Nanobody substitutions against a bacterial XRE family regulator

The surface this nanobody covers on its target, a bacterial transcriptional regulator of the XRE family, is built mostly from helices and edged by loops. It mixes hydrophobic side chains with polar and charged ones.

Target sequence: MKLYGYRGKSNISGLRIRQARVKRKFSQEDLAKKLQLIGLDITQKTISNIENGNRIVPDYELQFYAKVLQVGILWLLGMTDDKS

Starting nanobody: QVQLVESGGGPVEAGGSLRLSCAASGRTFGILFMAWFRQAPGKEREFLSVLNVRTGFASIADSVKGRFTMSRDPAKITVYLQMNGLKPEDTAVYYCAAYRNFFDVIYLDPVHVDDWGQGTQVTVSS

Predicted structure:
Amino acid sequence: MKLYGYRGKSNISGLRIRQARVKRKFSQEDLAKKLQLIGLDITQKTISNIENGNRIVPDYELQFYAKVLQVGILWLLGMTDDKS
Amino acid sequence: QVQLVESGGGPVEAGGSLRLSCAASGRTFGILFMAWFRQAPGKEREFLSVLNVRTGFASIADSVKGRFTMSRDPAKITVYLQMNGLKPEDTAVYYCAAYRNFFDVIYLDPVHVDDWGQGTQVTVSS
Repeated sequence: MKLYGYRGKSNISGLRIRQARVKRKFSQEDLAKKLQLIGLDITQKTISNIENGNRIVPDYELQFYAKVLQVGILWLLGMTDDKS
Repeated sequence: QVQLVESGGGPVEAGGSLRLSCAASGRTFGILFMAWFRQAPGKEREFLSVLNVRTGFASIADSVKGRFTMSRDPAKITVYLQMNGLKPEDTAVYYCAAYRNFFDVIYLDPVHVDDWGQGTQVTVSS
């Protein structure tokens, strides 16, 4: 089984997830721990793969990233320049 | 109304161990996370650890990682703080805390805590 690519990447949110994480001064492991605390079972390696565009980001994960990183889902998706 | 009751505090020599317990009773439905904080004299409350009561996943503050471990009794809303290698600087009142809002726990600070215990004193002698 092969997952769909979009413009050569497995997600569109990974770059902004990285940008928001770095701004919060979270390591990838810090982000993974915070996500695991609130019930998203995800590892530092998976965060790295997401940020590099190599792992699909299902829609249900976006609310977790948005909340932990304190950014809007529309911003994560590149639909606005307003991080809210 | 919920009651959070800490126990297991007391005096201990440096290098020793203590196990703190926090039992929740009363209005416990809706508690999503349990946490431990401490407050040394003249200082602000310091986050130590938090646990997701549904999954058992726990996160420990870097300042005590390797020495402190948080766990739960899965049959009831009871959490534990195992404290090893205690130092005089660990002397403080230790507080149990509960979070009832799913995302407020990400702040890991006292302002977003919904319910507090009364605290238990830990005194580490040199």

Residues are numbered sequentially along each chain, not by an antibody convention. All structures and binding effects here are computed predictions, and none comes from experiment. The starting nanobody cannot be placed on the target with confidence. Each variant is built on the best design so far and compared with it.

1. What happens when the binder's Phe33 in CDR1 changes to Trp and its Val105 in CDR3 changes to Met? Result: The variant ranks worse and is set aside. Both substitutions add bulk while remaining hydrophobic. Neither the starting design nor the variant has a dependable position on the target, so contacts cannot tell us which change matters.

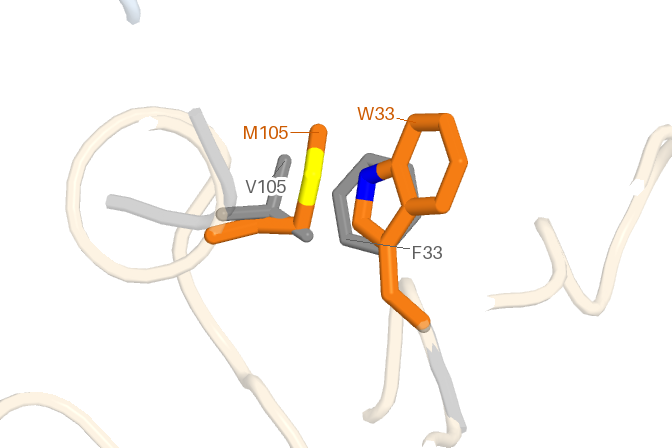
Phe33 to Trp and Val105 to Met, with the old binder overlaid on the new pose, old side chains gray and new ones orange; target residues, blue in these close-ups, are too distant to appear. Each close-up shows one of several predicted models, with close polar atoms joined by dashes; the text goes by what most predictions agree on, which may be fewer bonds.

2. How does Asn52 to Ser, in the binder's CDR2, affect the design? Result: Predicted binding is weaker. Serine can still form hydrogen bonds, but it is shorter and lacks the amide. Lost reach is a possible cause, though the placement is too uncertain to show it.

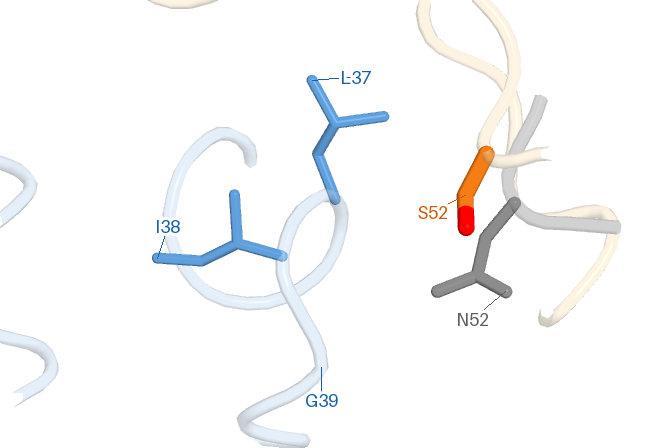
Asn52 to Ser, with target Leu37, Ile38 and Gly39.

3. What does Phe33 to Trp do by itself? Result: This substitution is predicted to impair binding. The larger ring is thus unfavorable without any change at binder position 105, and the effect of methionine there stays unknown. Crowding is conceivable, but no reliable pose supports it.

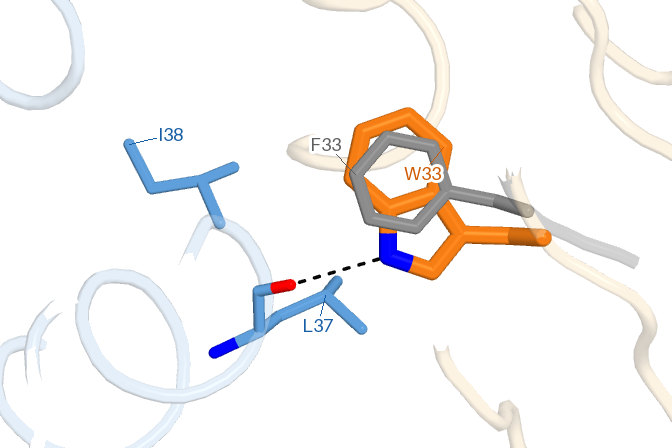
Phe33 to Trp, with target Leu37 and Ile38.

4. What follows from Phe103 to Ser in the binder's CDR3? Result: The change is predicted to be neutral, and the starting design stays. The binding position remains unresolved. Since a large aromatic ring can give way to a small polar group without cost, the ring probably contributes little.

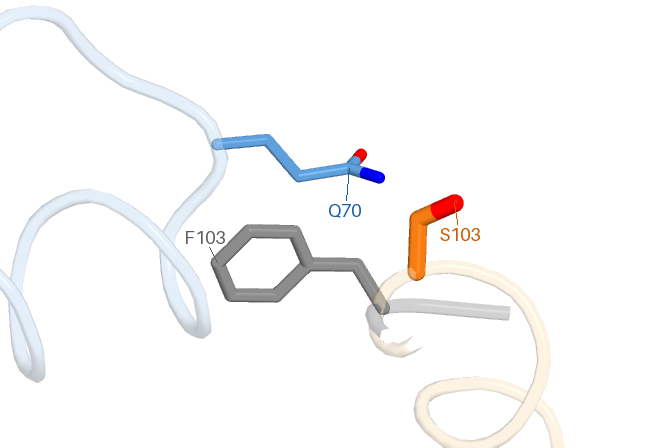
Phe103 to Ser, with target Gln70 and the old binder overlaid on the new pose.

5. How does the binder respond to Asn52 to Phe? Result: The substitution is predicted to be deleterious. There are still no trustworthy contacts to read. Both a smaller polar residue and a larger hydrophobic one have now ranked below asparagine, suggesting that its size and amide together suit this CDR2 position.

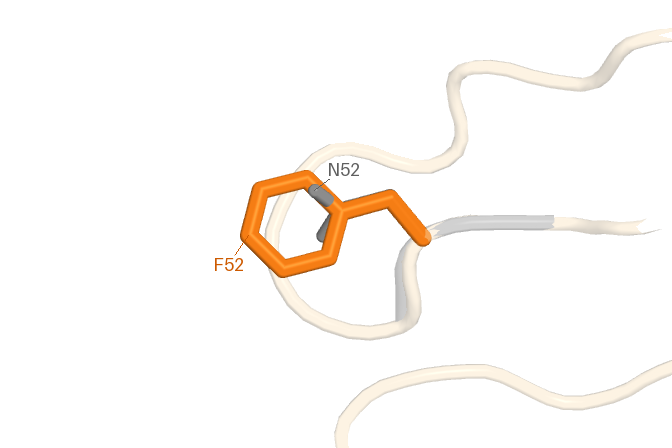
Asn52 to Phe, with the old binder overlaid on the new pose and no target residue near enough to draw.

6. What is the effect of Phe57 to Arg, also in CDR2? Result: Predicted binding is weaker. A flat hydrophobic ring becomes a flexible, positively charged chain. Either the missing ring or the added charge could be responsible, and the uncertain pose cannot separate them.

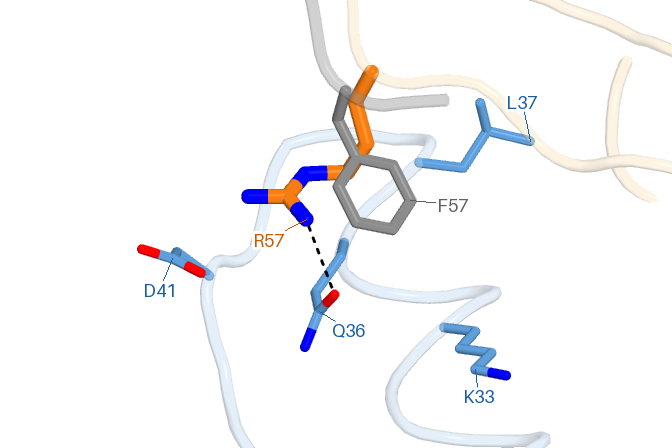
Phe57 to Arg, with target Lys33, Gln36, Leu37 and Asp41.

7. What if CDR2 takes Leu51 to Phe together with Phe57 to Thr? Result: The pair ranks worse, leaving the starting design in place. Again the binder has no well-defined position. Removing the ring at 57 is common to this variant and the previous one, but the added bulk at 51 could also be at fault.

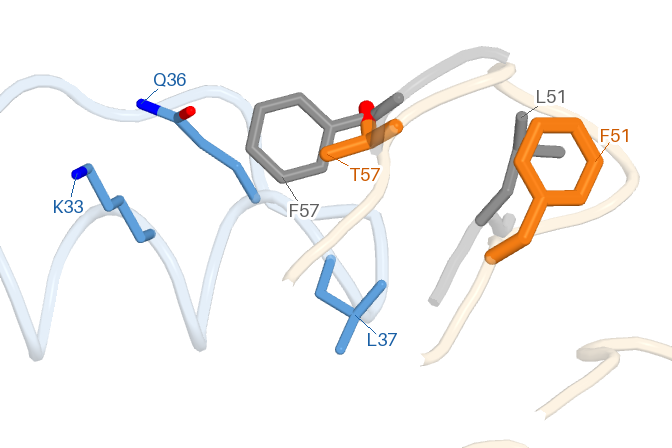
Leu51 to Phe and Phe57 to Thr, with target Lys33, Gln36 and Leu37.

8. Where does Phe102 to Tyr, in the binder's CDR3, leave the design? Result: The substitution is predicted to be tolerated, with no advantage, and is not kept. Tyrosine preserves the ring and adds a hydroxyl, a conservative change that leaves the placement as doubtful as before.

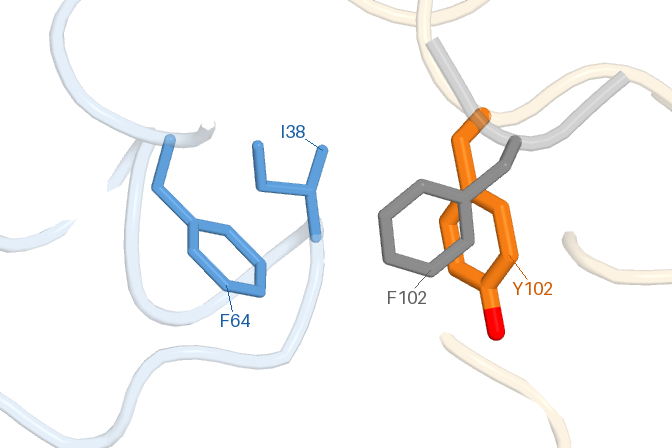
Phe102 to Tyr, with target Ile38 and Phe64.

9. What happens with Phe103 to Glu and Tyr107 to Asp, both in CDR3? Result: The pair is predicted to improve binding, and this variant becomes the best design so far. The binder now has a pose clear enough to examine, yet neither new residue touches the target consistently, so direct contacts do not explain the gain. Trading two aromatics for acids may suit a target surface rich in lysine and arginine. Neither substitution can be credited alone.

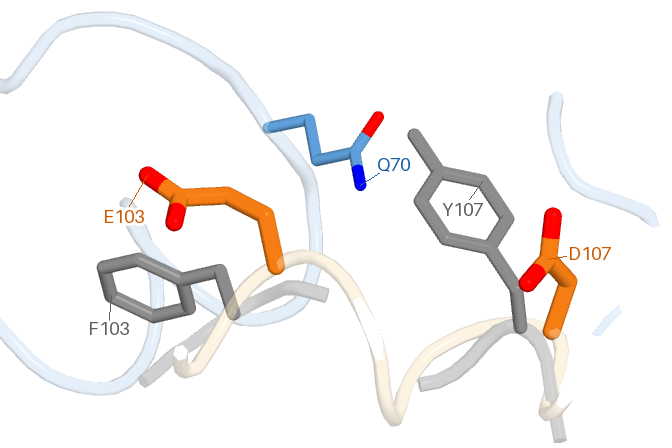
Phe103 to Glu and Tyr107 to Asp, with target Gln70 and the old binder overlaid on the new pose.

10. What does Glu103 to Gln do to this design? Result: It is predicted to be neutral, and Glu103 stays. The glutamate has no persistent partner, and the glutamine only grazes target Gln70. These side chains have nearly the same shape, so the charge at 103 appears dispensable in this design.

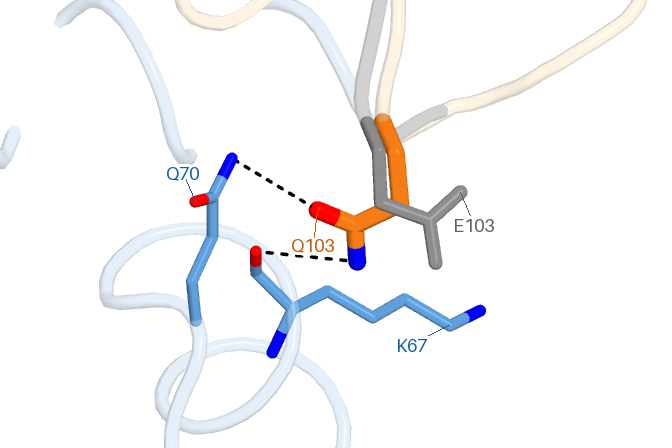
Glu103 to Gln, with target Lys67 and Gln70.

11. How does Ile106 to Tyr, in the binder's CDR3, fare? Result: The change is predicted to be damaging. Ile106 rests against target Val68 and Gln70 while its backbone forms a hydrogen bond to target Lys34. With tyrosine, the pose becomes unreliable. The long ring may not fit where the compact, branched isoleucine sits, and could displace the backbone too.

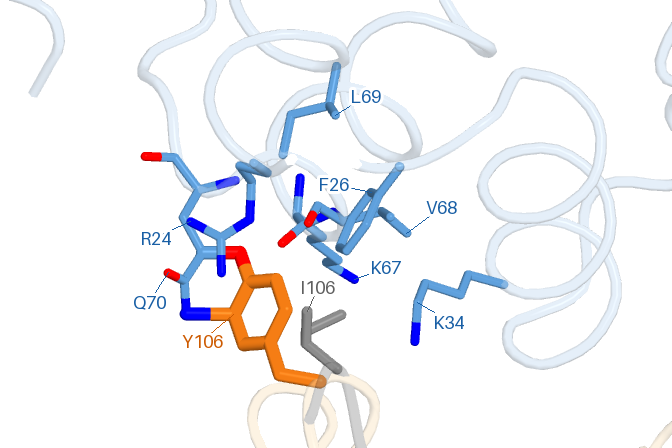
Ile106 to Tyr, with target residues including Arg24, Lys34, Val68 and Gln70.

12. What comes of combining Phe57 to Leu in CDR2 with Phe102 to Pro in CDR3? Result: Predicted binding is far weaker. Beforehand, binder Phe57 lies against target Gln36 and Leu37, and binder Phe102 against target Ile38 and Lys67. Afterwards the binder cannot be placed reliably. Leucine offers less flat surface, and proline restricts the loop backbone, so either or both could account for the loss.

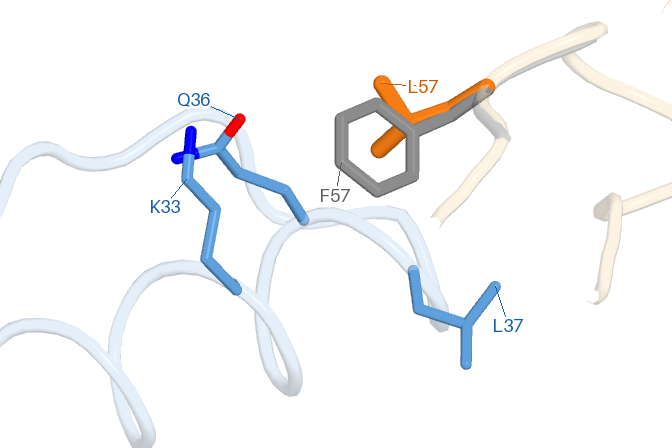
Phe57 to Leu, with target Lys33, Gln36 and Leu37 and the variant overlaid on the earlier design's pose.

13. And what about Phe102 to Glu? Result: This substitution is predicted to be beneficial and is carried forward. Like the phenylalanine, Glu102 nestles against target Ile38 and Lys67, but it also forms a salt bridge with that lysine. The neighboring binder Glu103 now meets Lys67 as well. Glutamate probably suits this spot because its methylene groups provide packing while its tip supplies a complementary charge, which the tyrosine tried earlier lacks.

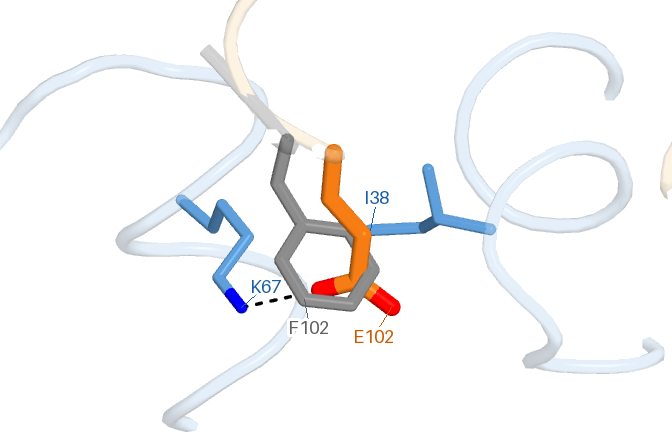
Phe102 to Glu, with target Ile38 and Lys67.

14. What is the outcome of Leu108 to Tyr in the binder's CDR3? Result: Predicted binding is stronger, making this the best design so far. Leu108 has no lasting contact with the target, whereas tyrosine reaches far enough to brush target Lys34 and Leu37. The ring may cover a little more of the interface edge, though such light contact explains the gain only in part.

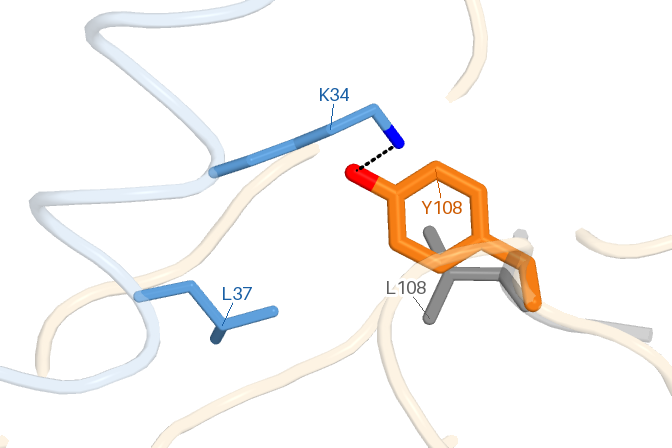
Leu108 to Tyr, with target Lys34 and Leu37.

15. How do Phe57 to Leu and Tyr108 to Asp behave together? Result: The variant ranks far worse. Binder Phe57 had been lying across target Lys33, Gln36 and Leu37, with Tyr108 lightly touching Lys34 and Leu37. Without these rings, the pose is no longer dependable. Leu57 has now appeared in two large predicted losses, which casts suspicion on it, but each time alongside another substitution.

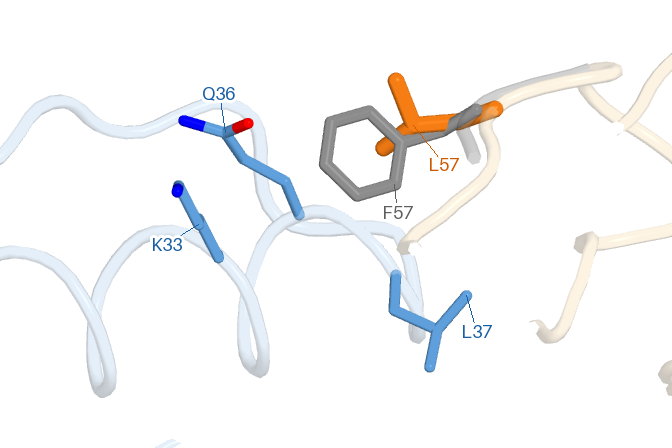
Phe57 to Leu, with target Lys33, Gln36 and Leu37.

16. What results from Val105 to Leu with Ile106 to Val in CDR3? Result: The pair is predicted to impair binding severely. Binder residue 105 still leans on target Leu37, and residue 106 keeps its backbone hydrogen bond to target Lys34. However, Val106 meets target Gln70, whereas Ile106 meets Val68. Losing that hydrophobic contact may matter, as may the extra bulk at 105, but these modest shifts do not fully explain so large a drop.

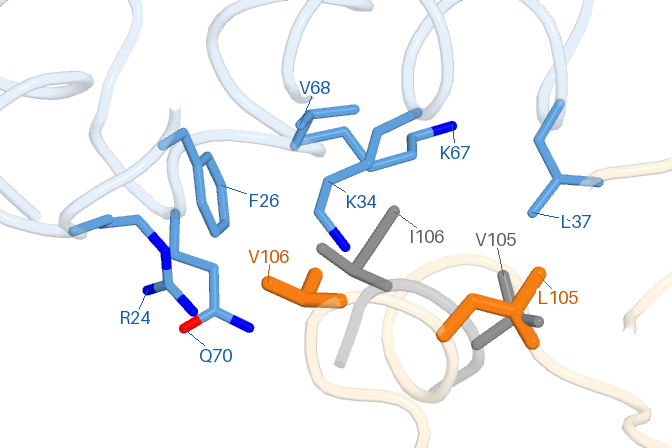
Val105 to Leu and Ile106 to Val, with target residues including Lys34, Leu37, Val68 and Gln70.

17. What does Glu102 to Phe do now that the binder carries Tyr108? Result: Predicted binding is weaker, so Glu102 is retained. The restored ring touches target Ile38 but gives up both the packing and the salt bridge with target Lys67. Exchanges in both directions favor glutamate, supporting the inference that pairing with this lysine is valuable.

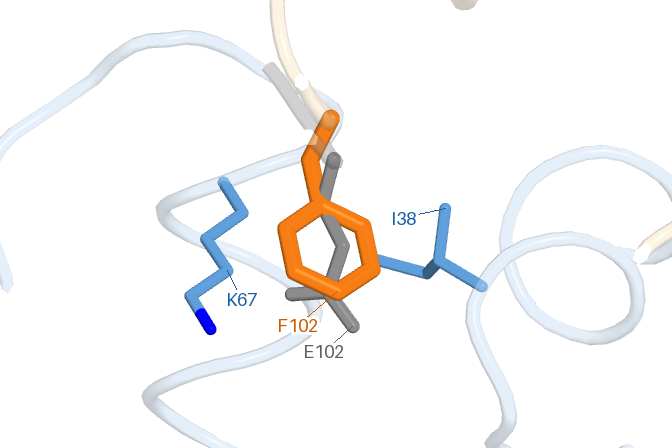
Glu102 to Phe, with target Ile38 and Lys67.

18. What is the effect of Ser59 to Tyr in the binder's CDR2? Result: The substitution is predicted to be neutral and is not adopted. Serine only skims target Lys33, while tyrosine settles against it, and the binder's framework Lys65 no longer sits near that like charge. Both changes look favorable, so the contacts do not explain why the ranking stays level.

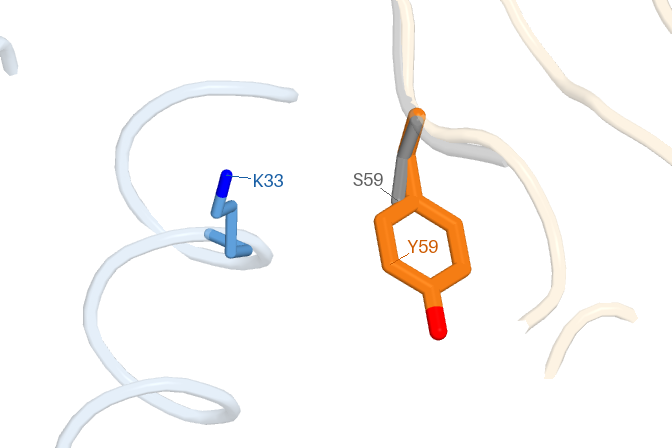
Ser59 to Tyr, with target Lys33.

The best design overall is variant 14, which carries Phe102 to Glu, Phe103 to Glu, Tyr107 to Asp and Leu108 to Tyr, all in CDR3. It ranks far better than the starting nanobody, although its predicted interface is only moderately certain.

Final nanobody: QVQLVESGGGPVEAGGSLRLSCAASGRTFGILFMAWFRQAPGKEREFLSVLNVRTGFASIADSVKGRFTMSRDPAKITVYLQMNGLKPEDTAVYYCAAYRNEEDVIDYDPVHVDDWGQGTQVTVSS

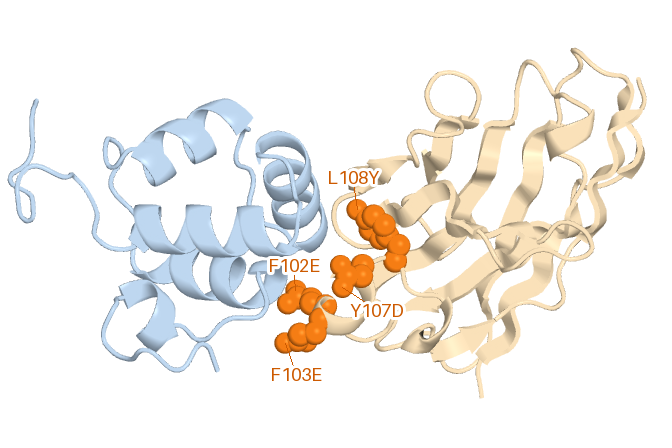
The whole final complex, with the target pale blue, the binder pale orange and the side chains that differ from the start shown as orange spheres.

What does this target want from a binder? The predictions favor hydrophobic cover for target Leu37 and Ile38. Binder Phe33 contacts both, while Val50, Phe57 and Val105 gather around Leu37, and Phe57 extends to target Lys33 and Gln36. Binder Asn52 forms a hydrogen bond to the backbone of Leu37, which may explain why its replacements rank worse. Ile106 provides a branched hydrophobic side chain against target Val68 and a backbone hydrogen bond to target Lys34.

Around this core, the predictions favor acids facing the target's basic residues. The clearest case is binder Glu102 with target Lys67. Binder Asp107 also forms a salt bridge with target Arg24 in the final model, although its contribution is never isolated. Position 103 accepts Glu or Gln where they are compared, and Tyr is preferred to Leu at 108.

The predictions argue against Trp at binder position 33, Ser or Phe at 52, Arg at 57, a return to Phe at 102, and Tyr at 106. On the less direct evidence of paired substitutions, they also favor keeping the ring at 57, keeping Val105 and Ile106 together, and avoiding Pro at 102 and Asp at 108.